The target was the phage gp6-like head-tail connector protein from Enterobacterales.

Target sequence: MRTTRVTLRLSRAVSDVMLDDIKAIIPADALQVFINQLDETHYATLECIQTEQNCSLIASALVVWRLLGHIKSLTYRNGDVLRDVSDASQFQIFTMLRAPLTVLAVH

Starting nanobody binder, numbered sequentially: QVQLQESGGGLVQAGGSLRLSCAVSGISFSLLYMYWYRQAPGKQRELVAIISIANATKYADSAKGRFTISRDNTKNTVYLQMDNLKPEDTAVYYCNALYGLDTYWGQGTQVTVSS

Modelled complex:
């Protein structure tokens, strides 16, 4: 079984509200968290195994925290492709999280 | 089998209070985002309140200052405390849970506020 990973880059502000949710819902052996205390824009980098369940749980967290007013933008990156996906639906977010080599920046 | 069971509805006079409960079984409650919705006769279902896994909350404008959502993970229960009730709060109140891409609904509890 291949284990591929999605990358989330969280601002400090998003990390303050959402990081504990992610740690609670994703098994510890499926999640790596790297903190750059000097970077407010890319404060936390999360690498998560891209199982259907993990991606669905992350998608729900993103949608809920956007609804709560704590996520202002979502930016999709894959290679040289960079897109603003701030208004993406929960299913679109889930699909992006499942794609190989995806980086999703969450501000 | 996932079950959401609302209780605490009833008839109350304007200015009164009610506390709604929603007991959840068949799923890990601590991983759920929980919502209260309501639907008045002839109207669309509307969001009243949401509580996150980490107890962050948000309220519809019509509920702010009067309603309080809370959760007790030891009892697998989410609550809606409704104070200073008005006739326009009359509706069926539904609890709703989100787990990943899956959503679950209770059957609803009637709240009737008389003038």
């Amino acid at each position: 079984m291949r284990t591929t990973r999605v990358t989330l880059r969280l601002s400090r502000a998003v990390s303050d509200v959402m990081l504990d949710d992610i740690k609670a819902i994703i098994p510890a052996d499926a999640l790596q968290v790297f903190i750059n205390q000097l970077d407010e824009t890319h404060y936390a980098t999360l690498e998560c195994i891209q199982t259907e369940q993990n991606c669905s749980l992350i998608a729900s967290a993103l949608v809920v925290w956007r609804l709560l007013g704590h996520i202002k933008s979502l930016t999709y990156r894959n290679g040289d492709v960079l897109r603003d996906v701030s208004d993406a639906s929960q299913f679109q977010i889930f699909t992006m999280l499942r794609a190989p080599l995806t980086v999703l920046a969450v501000h | 089998q996932v079950q959401l069971q609302e209780s605490g509805g009833g008839l109350v006079q304007a200015g009164g209070s009610l506390r709604l409960s929603c007991a959840v079984s068949g799923i890990s409650f601590s991983l759920l985002y929980m919502y209260w919705y309501r639907q008045a006769p002839g109207k669309q279902r509307e969001l009243v309140a949401i509580i996150s896994i980490a107890n962050a909350t948000k309220y519809a404008d019509s509920a702010k200052g009067r309603f309080t959502i809370s959760r007790d993970n030891t009892k697998n229960t989410v609550y809606l405390q409704m104070d200073n009730l008005k006739p326009e709060d009359t509706a069926v109140y539904y609890c709703n849970a989100l787990y990943g891409l899956d959503t679950y609904w209770g059957q609803g509890t009637q709240v009737t506020v008389s003038s």

All structures and effects on binding were computed, with outcomes taken from the scoring of predicted interfaces rather than from measurements.

Candidate 1, with the binder mutations Tyr33His+Ser52Asn, was far inferior by the score to the starting design, which remained the template. In the template, Tyr33 of CDR1 hydrogen-bonded to target Asp21 and packed against it and target Ala61 and Val64, while Ser52 of CDR2 rested on target Trp65. The candidate could not be placed confidently. Histidine may have been too short to replace tyrosine, or asparagine too bulky beside the tryptophan.

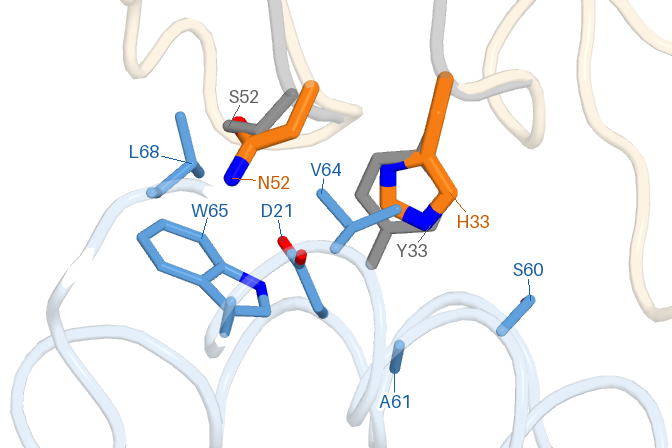
Tyr33His+Ser52Asn overlaid on the template pose near target Asp21, Val64 and Trp65, with old side chains gray, new ones orange and target residues blue. Here and below, any dashes link polar atoms that lie close in one sampled model; the text counts only contacts that most of the models share.

Ser52Arg+Tyr99Arg left candidate 2 far inferior to the template, with no reliable binding mode. Tyr99, in CDR3, had hydrogen-bonded to target Gln53 and packed against target Leu57. Arginine can donate hydrogen bonds, but probably made a poor substitute for a ring against leucine, and it may have crowded target Trp65 from position 52.

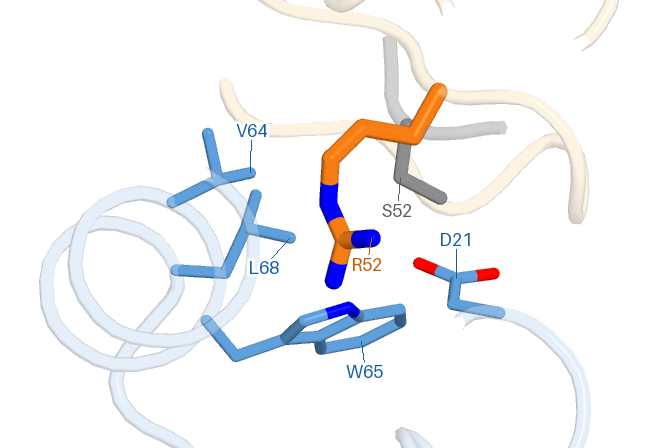
Ser52Arg overlaid on the template pose near target Val64, Trp65 and Leu68.

Candidate 3, Phe29Val+Tyr99Arg+Gly100Lys, was inferior by the score, and its placement was uncertain. Phe29 in CDR1 had made no consistent target contact, whereas the backbone of Gly100 in CDR3 had hydrogen-bonded to target Gln90. Besides losing the tyrosine, the loop may have needed glycine's conformational freedom to present that backbone.

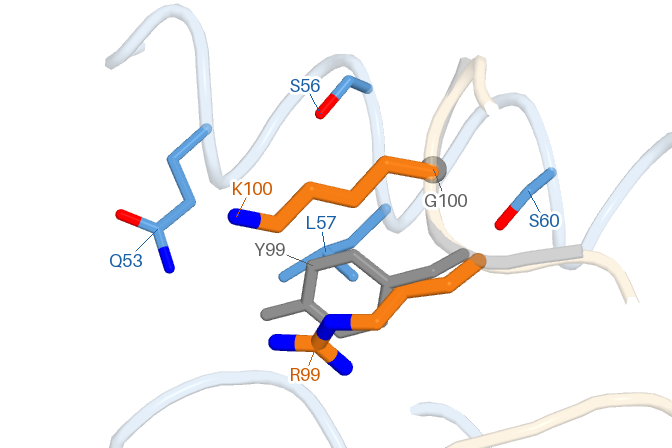
Tyr99Arg+Gly100Lys with target Gln53, Ser56, Leu57 and Ser60.

Candidate 4 carried Tyr99Arg+Gly100Lys+Thr103Ser and was far inferior, again without a dependable pose. Thr103 in CDR3 had no regular partner on the target, so the two positive charges shared with candidate 3 were the likelier problem. The contacts did not explain why this loss was larger.

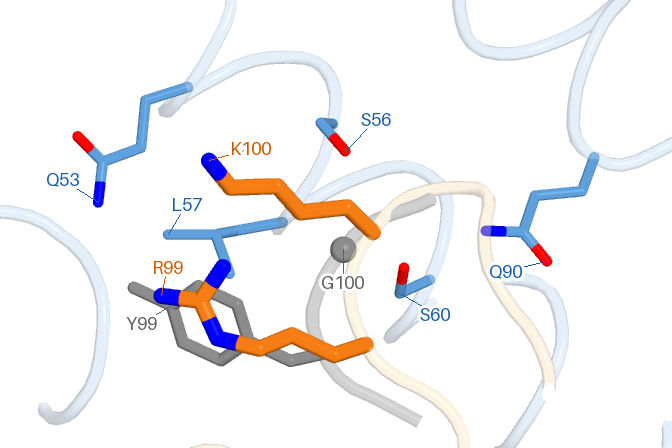
Tyr99Arg+Gly100Lys with target Gln53, Leu57 and Gln90.

With Tyr99Phe+Leu101Tyr, candidate 5 was far inferior by the score and did not dock convincingly. Phenylalanine lacked the hydroxyl that could bond to target Gln53. Leu101 in CDR3 had nestled against target Ser56, Gln90 and Phe94, where a longer, rigid tyrosine may not have fitted.

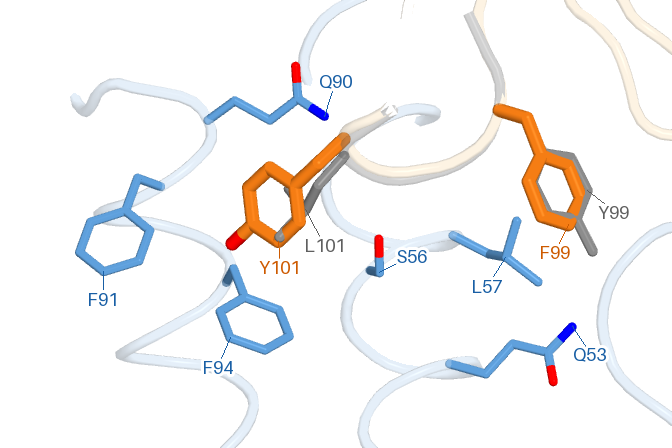
Tyr99Phe+Leu101Tyr with target Gln53, Ser56, Gln90 and Phe94.

Lys58Ile+Tyr99His made candidate 6 inferior to the template. Lys58 in CDR2 had hydrogen-bonded to the backbone of target Leu67 and lain against target Leu68. An isoleucine side chain cannot make that bond, and histidine has less reach than tyrosine. Either could have accounted for the uncertain pose.

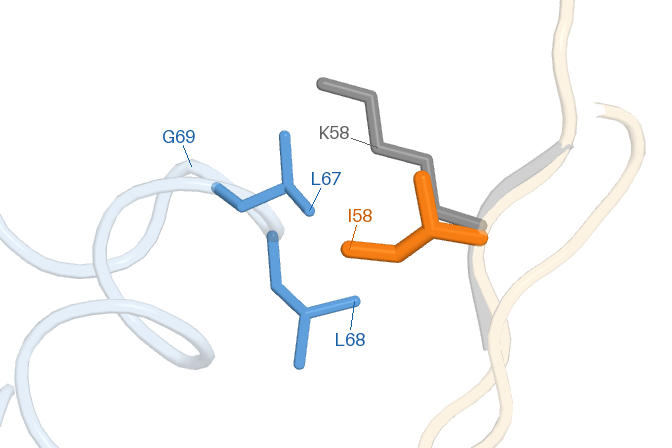
Lys58Ile overlaid on the template pose near target Leu67, Leu68 and Gly69.

Candidate 7, Ile50Ser+Leu101Tyr, proved far inferior, and no trustworthy complex emerged. Ile50 in CDR2 had only grazed target Val64, Leu67 and Leu68, but serine removed nonpolar surface opposite that greasy patch. Tyrosine at 101 had now accompanied two large losses, both with other mutations present.

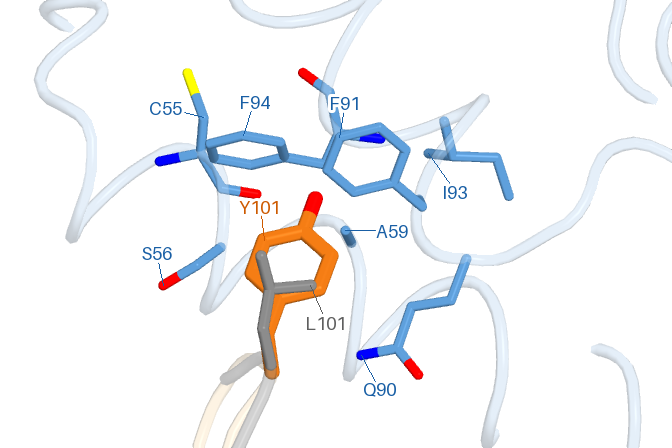
Leu101Tyr overlaid on the template pose near target Ser56, Gln90 and Phe94.

Ile50Asp+Tyr99Arg+Gly100Trp, candidate 8, was far inferior by the score. Its position on the target was unresolved. Aspartate put a charge where Ile50 had faced nonpolar side chains, which is usually costly, while the CDR3 mutations replaced the residues that had bonded to target Gln53 and Gln90.

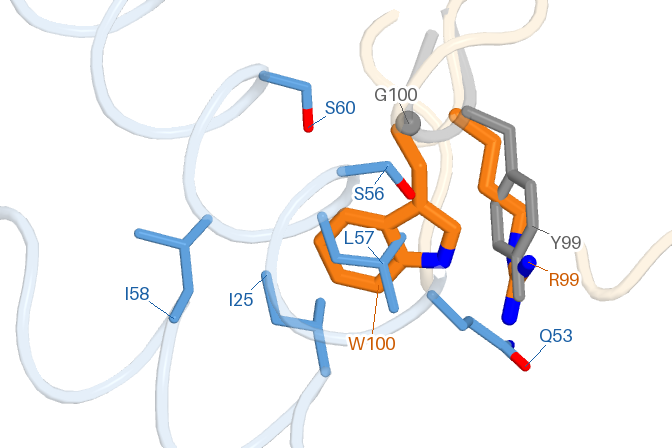
Tyr99Arg+Gly100Trp overlaid on the template pose near target Gln53, Ser56, Leu57 and Ser60.

Candidate 9 combined Ile53Tyr+Leu98Ile+Tyr99Gly and was far inferior, with no credible pose. Ile53 in CDR2 had brushed target Asp21 and Ile25, and Leu98 in CDR3 had packed against target Ser60. Removing the whole side chain at 99 was a plausible cause, although a ring at 53 or altered branching at 98 could have contributed.

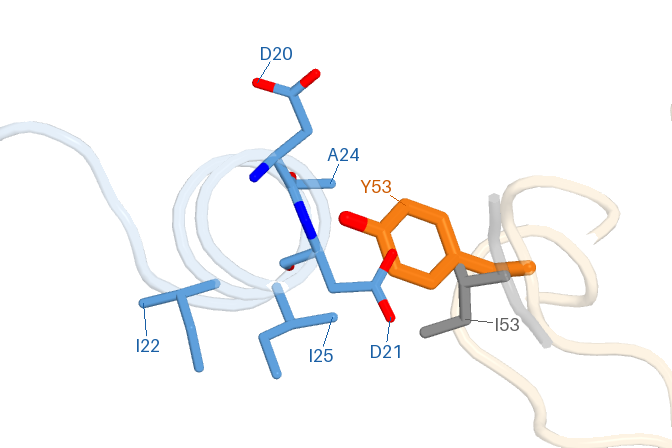
Ile53Tyr overlaid on the template pose near target Asp21, Ala24 and Ile25.

Ala54Thr+Asn55Gly made candidate 10 far superior by the score, and it became the template. In CDR2, Ala54 had only skimmed target Asp21. Thr54 packed against target Asp20 and Asp21 and hydrogen-bonded to Asp21 through both backbone and side chain, a natural pairing of donors with a carboxylate. Binder Ile53 also settled against that aspartate. Position 55 had no persistent contact before or after, but glycine may have eased the loop's turn, so the gain could not be credited to threonine alone.

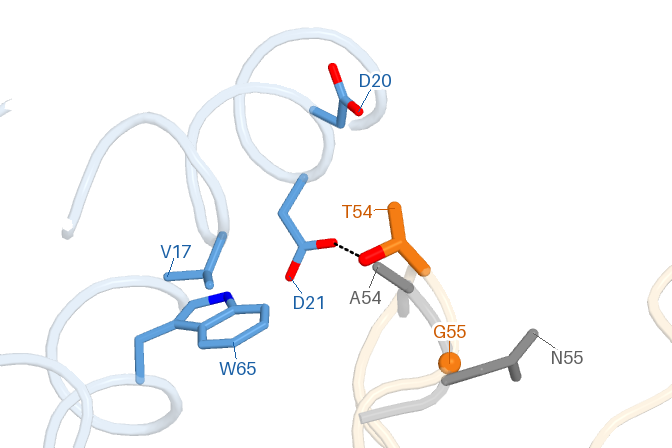
Ala54Thr+Asn55Gly with target Val17, Asp20, Asp21 and Trp65.

Candidate 11, Ile50Met+Thr54Ile+Tyr99Asp, was far inferior to this new template and could not be positioned reliably. Isoleucine kept threonine's branching but lacked a hydroxyl for target Asp21. Aspartate at 99 offered little nonpolar surface to target Leu57, and the effect of a more flexible methionine at 50 could not be separated.

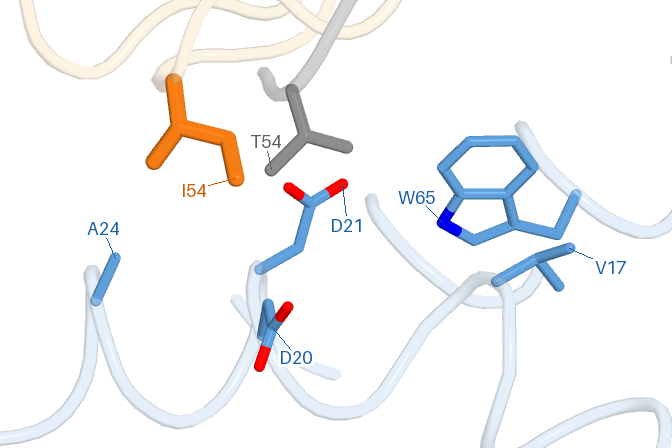
Thr54Ile with target Asp20, Asp21 and Ala24.

By the score, Ile50Leu+Ile53Asn+Tyr99Val was far inferior in candidate 12, whose pose was uncertain. The mutation at 50 was conservative. Asparagine, however, made position 53 polar where isoleucine had packed against target Asp21 and Ile25, and valine at 99 had no side-chain group to bond with target Gln53.

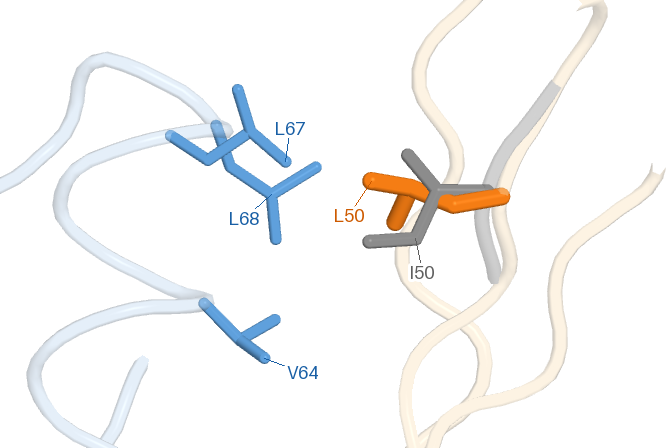
Ile50Leu overlaid on the template pose near target Val64, Leu67 and Leu68.

Candidate 13, bearing Tyr33Trp+Ile50Glu+Ile53Tyr, was far inferior and lacked a convincing binding mode. Tryptophan was aromatic but could not put a donor where tyrosine's hydroxyl had met target Asp21. A second enlarged side chain at 53 may have crowded the same area, while glutamate at 50 brought charge toward the target's leucines.

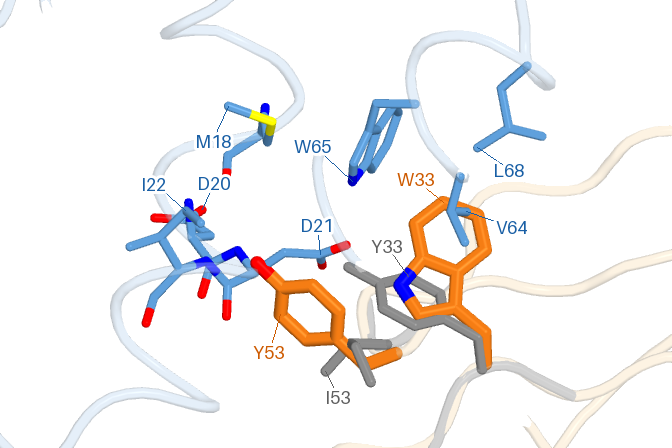
Tyr33Trp+Ile53Tyr overlaid on the template pose near target Asp21, Val64 and Trp65.

Ile50Thr+Lys58Arg+Leu98Val left candidate 14 far inferior by the score, although it still docked. Arg58 kept the bond to the backbone of target Leu67 and packed against both that residue and target Leu68. Thr50 grazed only target Leu67, Val98 fell back to a light touch on target Ser60, and binder Ile53 lost its packing against target Asp21. Looser packing from the smaller side chains seemed a likelier cause than the arginine.

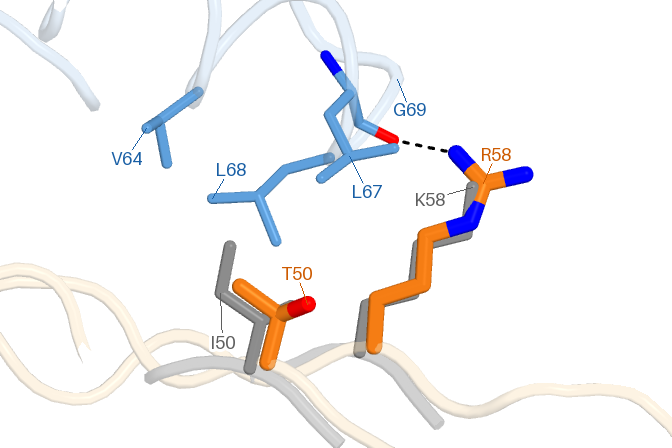
Ile50Thr+Lys58Arg with target Val64, Leu67, Leu68 and Gly69.

Candidate 15, Ser52Glu+Tyr99Asn, was also far inferior, with no dependable placement. Asparagine could hydrogen-bond but was probably too short to serve target Gln53 and Leu57 as tyrosine had. Glutamate, like asparagine and arginine before it, may have been too large for serine's place against target Trp65.

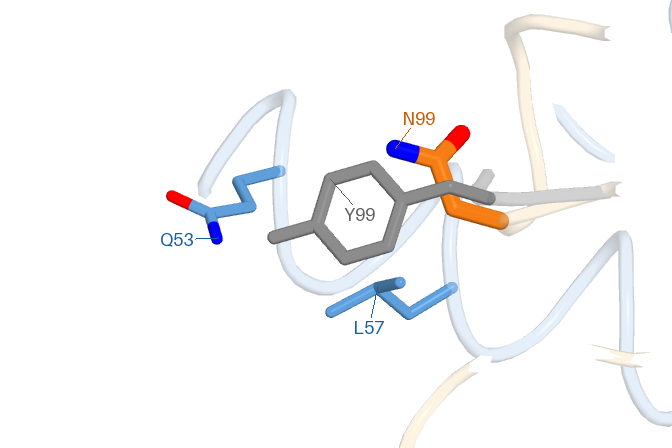
Tyr99Asn overlaid on the template pose near target Gln53 and Leu57.

With Tyr33Trp+Thr57Glu+Leu101Arg, candidate 16 came out far inferior and had no well-defined pose. Thr57 in CDR2 had been only marginally in contact with target Leu68. The other mutations probably mattered more, since they removed the tyrosine bonded to target Asp21 and replaced the leucine against target Phe94 with a long, charged side chain.

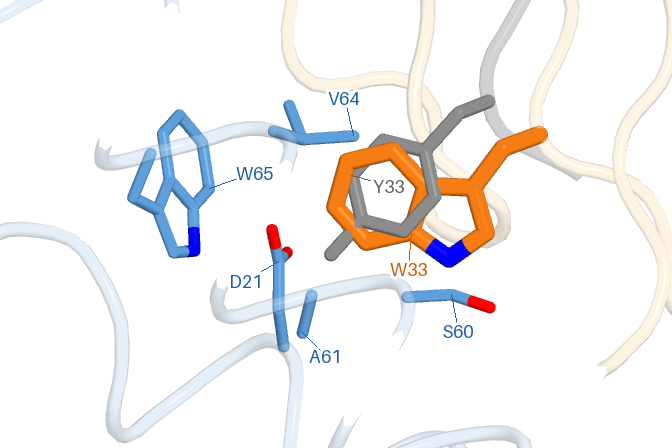
Tyr33Trp with target Asp21, Ala61, Val64 and Trp65.

Candidate 17, Ile53Leu+Thr54Lys+Lys58Arg, was superior by the score and became the template. Arg58 preserved lysine's bond to the backbone of target Leu67 and its packing against target Leu68, and binder Ile50 now packed against Leu67. Leu53 stayed against target Asp21 but no longer packed against target Ile25. Lys54 gave up threonine's hydrogen bonds and only brushed target Asp20 and Asp21, so the contacts did not fully explain the gain. Attraction between lysine and those aspartates may have compensated, but no mutation was tested alone.

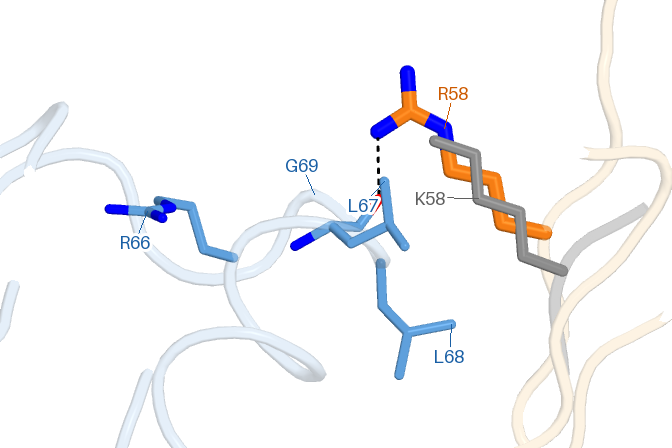
Lys58Arg with target Arg66, Leu67, Leu68 and Gly69.

Tyr33Asp+Leu53Phe+Leu101Ile made candidate 18 far inferior to that template, and the complex was not predicted confidently. Aspartate at 33 probably repelled target Asp21, besides removing the ring from target Ala61 and Val64. Phenylalanine added bulk where Leu53 had met the same aspartate, and isoleucine changed the shape offered to target Phe94.

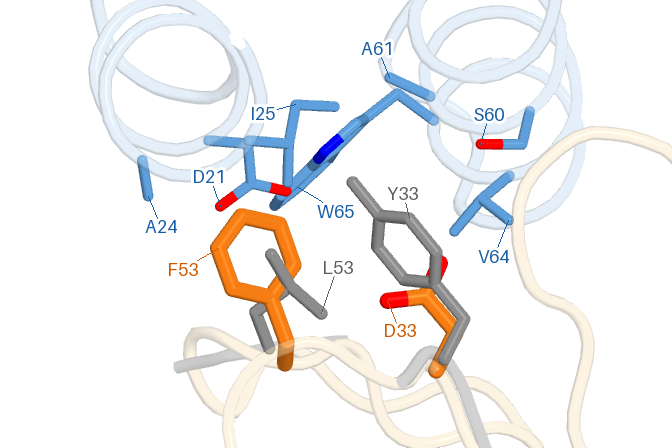
Tyr33Asp+Leu53Phe overlaid on the template pose near target Asp21, Ile25, Ala61 and Val64.

Candidate 19, Leu31Lys+Lys54Ala+Ala56Lys, was far inferior by the score despite retaining a pose. In CDR1, Lys31 grazed target Ala24 and Ile25 just as leucine had, and in CDR2, Lys56 packed against target Trp65 as alanine had. Ala54 lightly touched target Asp21 but no longer reached Asp20. These small differences did not explain so large a loss. Moving positive charge away from the aspartates and toward nonpolar surfaces was one possible reason.

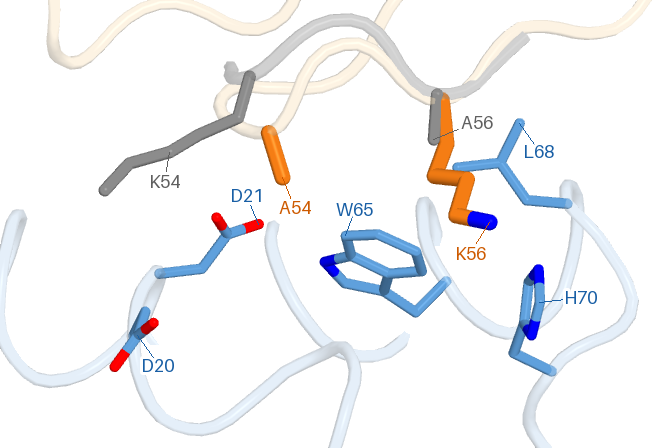
Lys54Ala+Ala56Lys with target Asp20, Asp21, Trp65 and Leu68.

The best design overall was candidate 17, which carried Ile53Leu+Ala54Lys+Asn55Gly+Lys58Arg relative to the start, all in CDR2. It was far superior to the starting design by the score, and its interface was predicted with confidence.

Final sequence: QVQLQESGGGLVQAGGSLRLSCAVSGISFSLLYMYWYRQAPGKQRELVAIISLKGATRYADSAKGRFTISRDNTKNTVYLQMDNLKPEDTAVYYCNALYGLDTYWGQGTQVTVSS

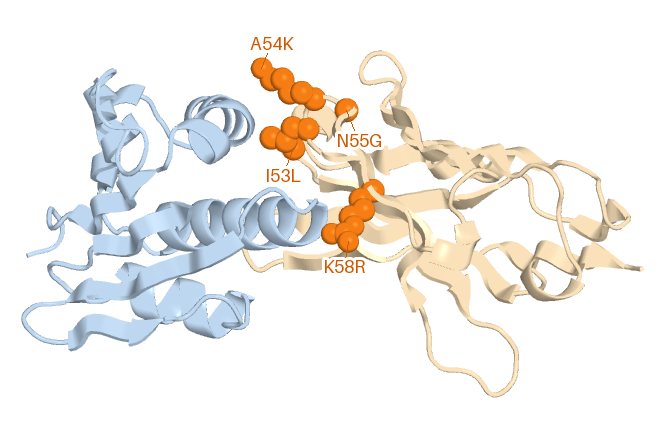
The final complex, with the target pale blue, the binder pale orange and side chains that differ from the start as orange spheres.

On this largely helical site, the predictions favored keeping binder Tyr33 against target Asp21, Ala61 and Val64, and binder Tyr99 against target Gln53 and Leu57, each combining a ring with a hydrogen bond. They also favored the rest of the starting CDR3 contacts: Leu98 on target Ser60, the Gly100 backbone bonded to target Gln90, and Leu101 against target Ser56, Gln90 and Phe94.

Target Leu67 and Leu68 were best served by nonpolar binder residues, framework Leu47 and Ile50 on the former, and by a long donor at 58, arginine or lysine, reaching the Leu67 backbone. Small Ser52 and Ala56 suited target Trp65. Near target Asp20 and Asp21, the favored binder loop had leucine or isoleucine at 53, lysine or threonine at 54, and glycine at 55.

The predictions argued against replacing either binder tyrosine or Leu101, enlarging 52, 56 or 100, shortening 98, putting rings at 53, or placing polar or acidic residues at 50. Because every candidate carried several mutations, these were patterns across combinations rather than proven effects of single residues.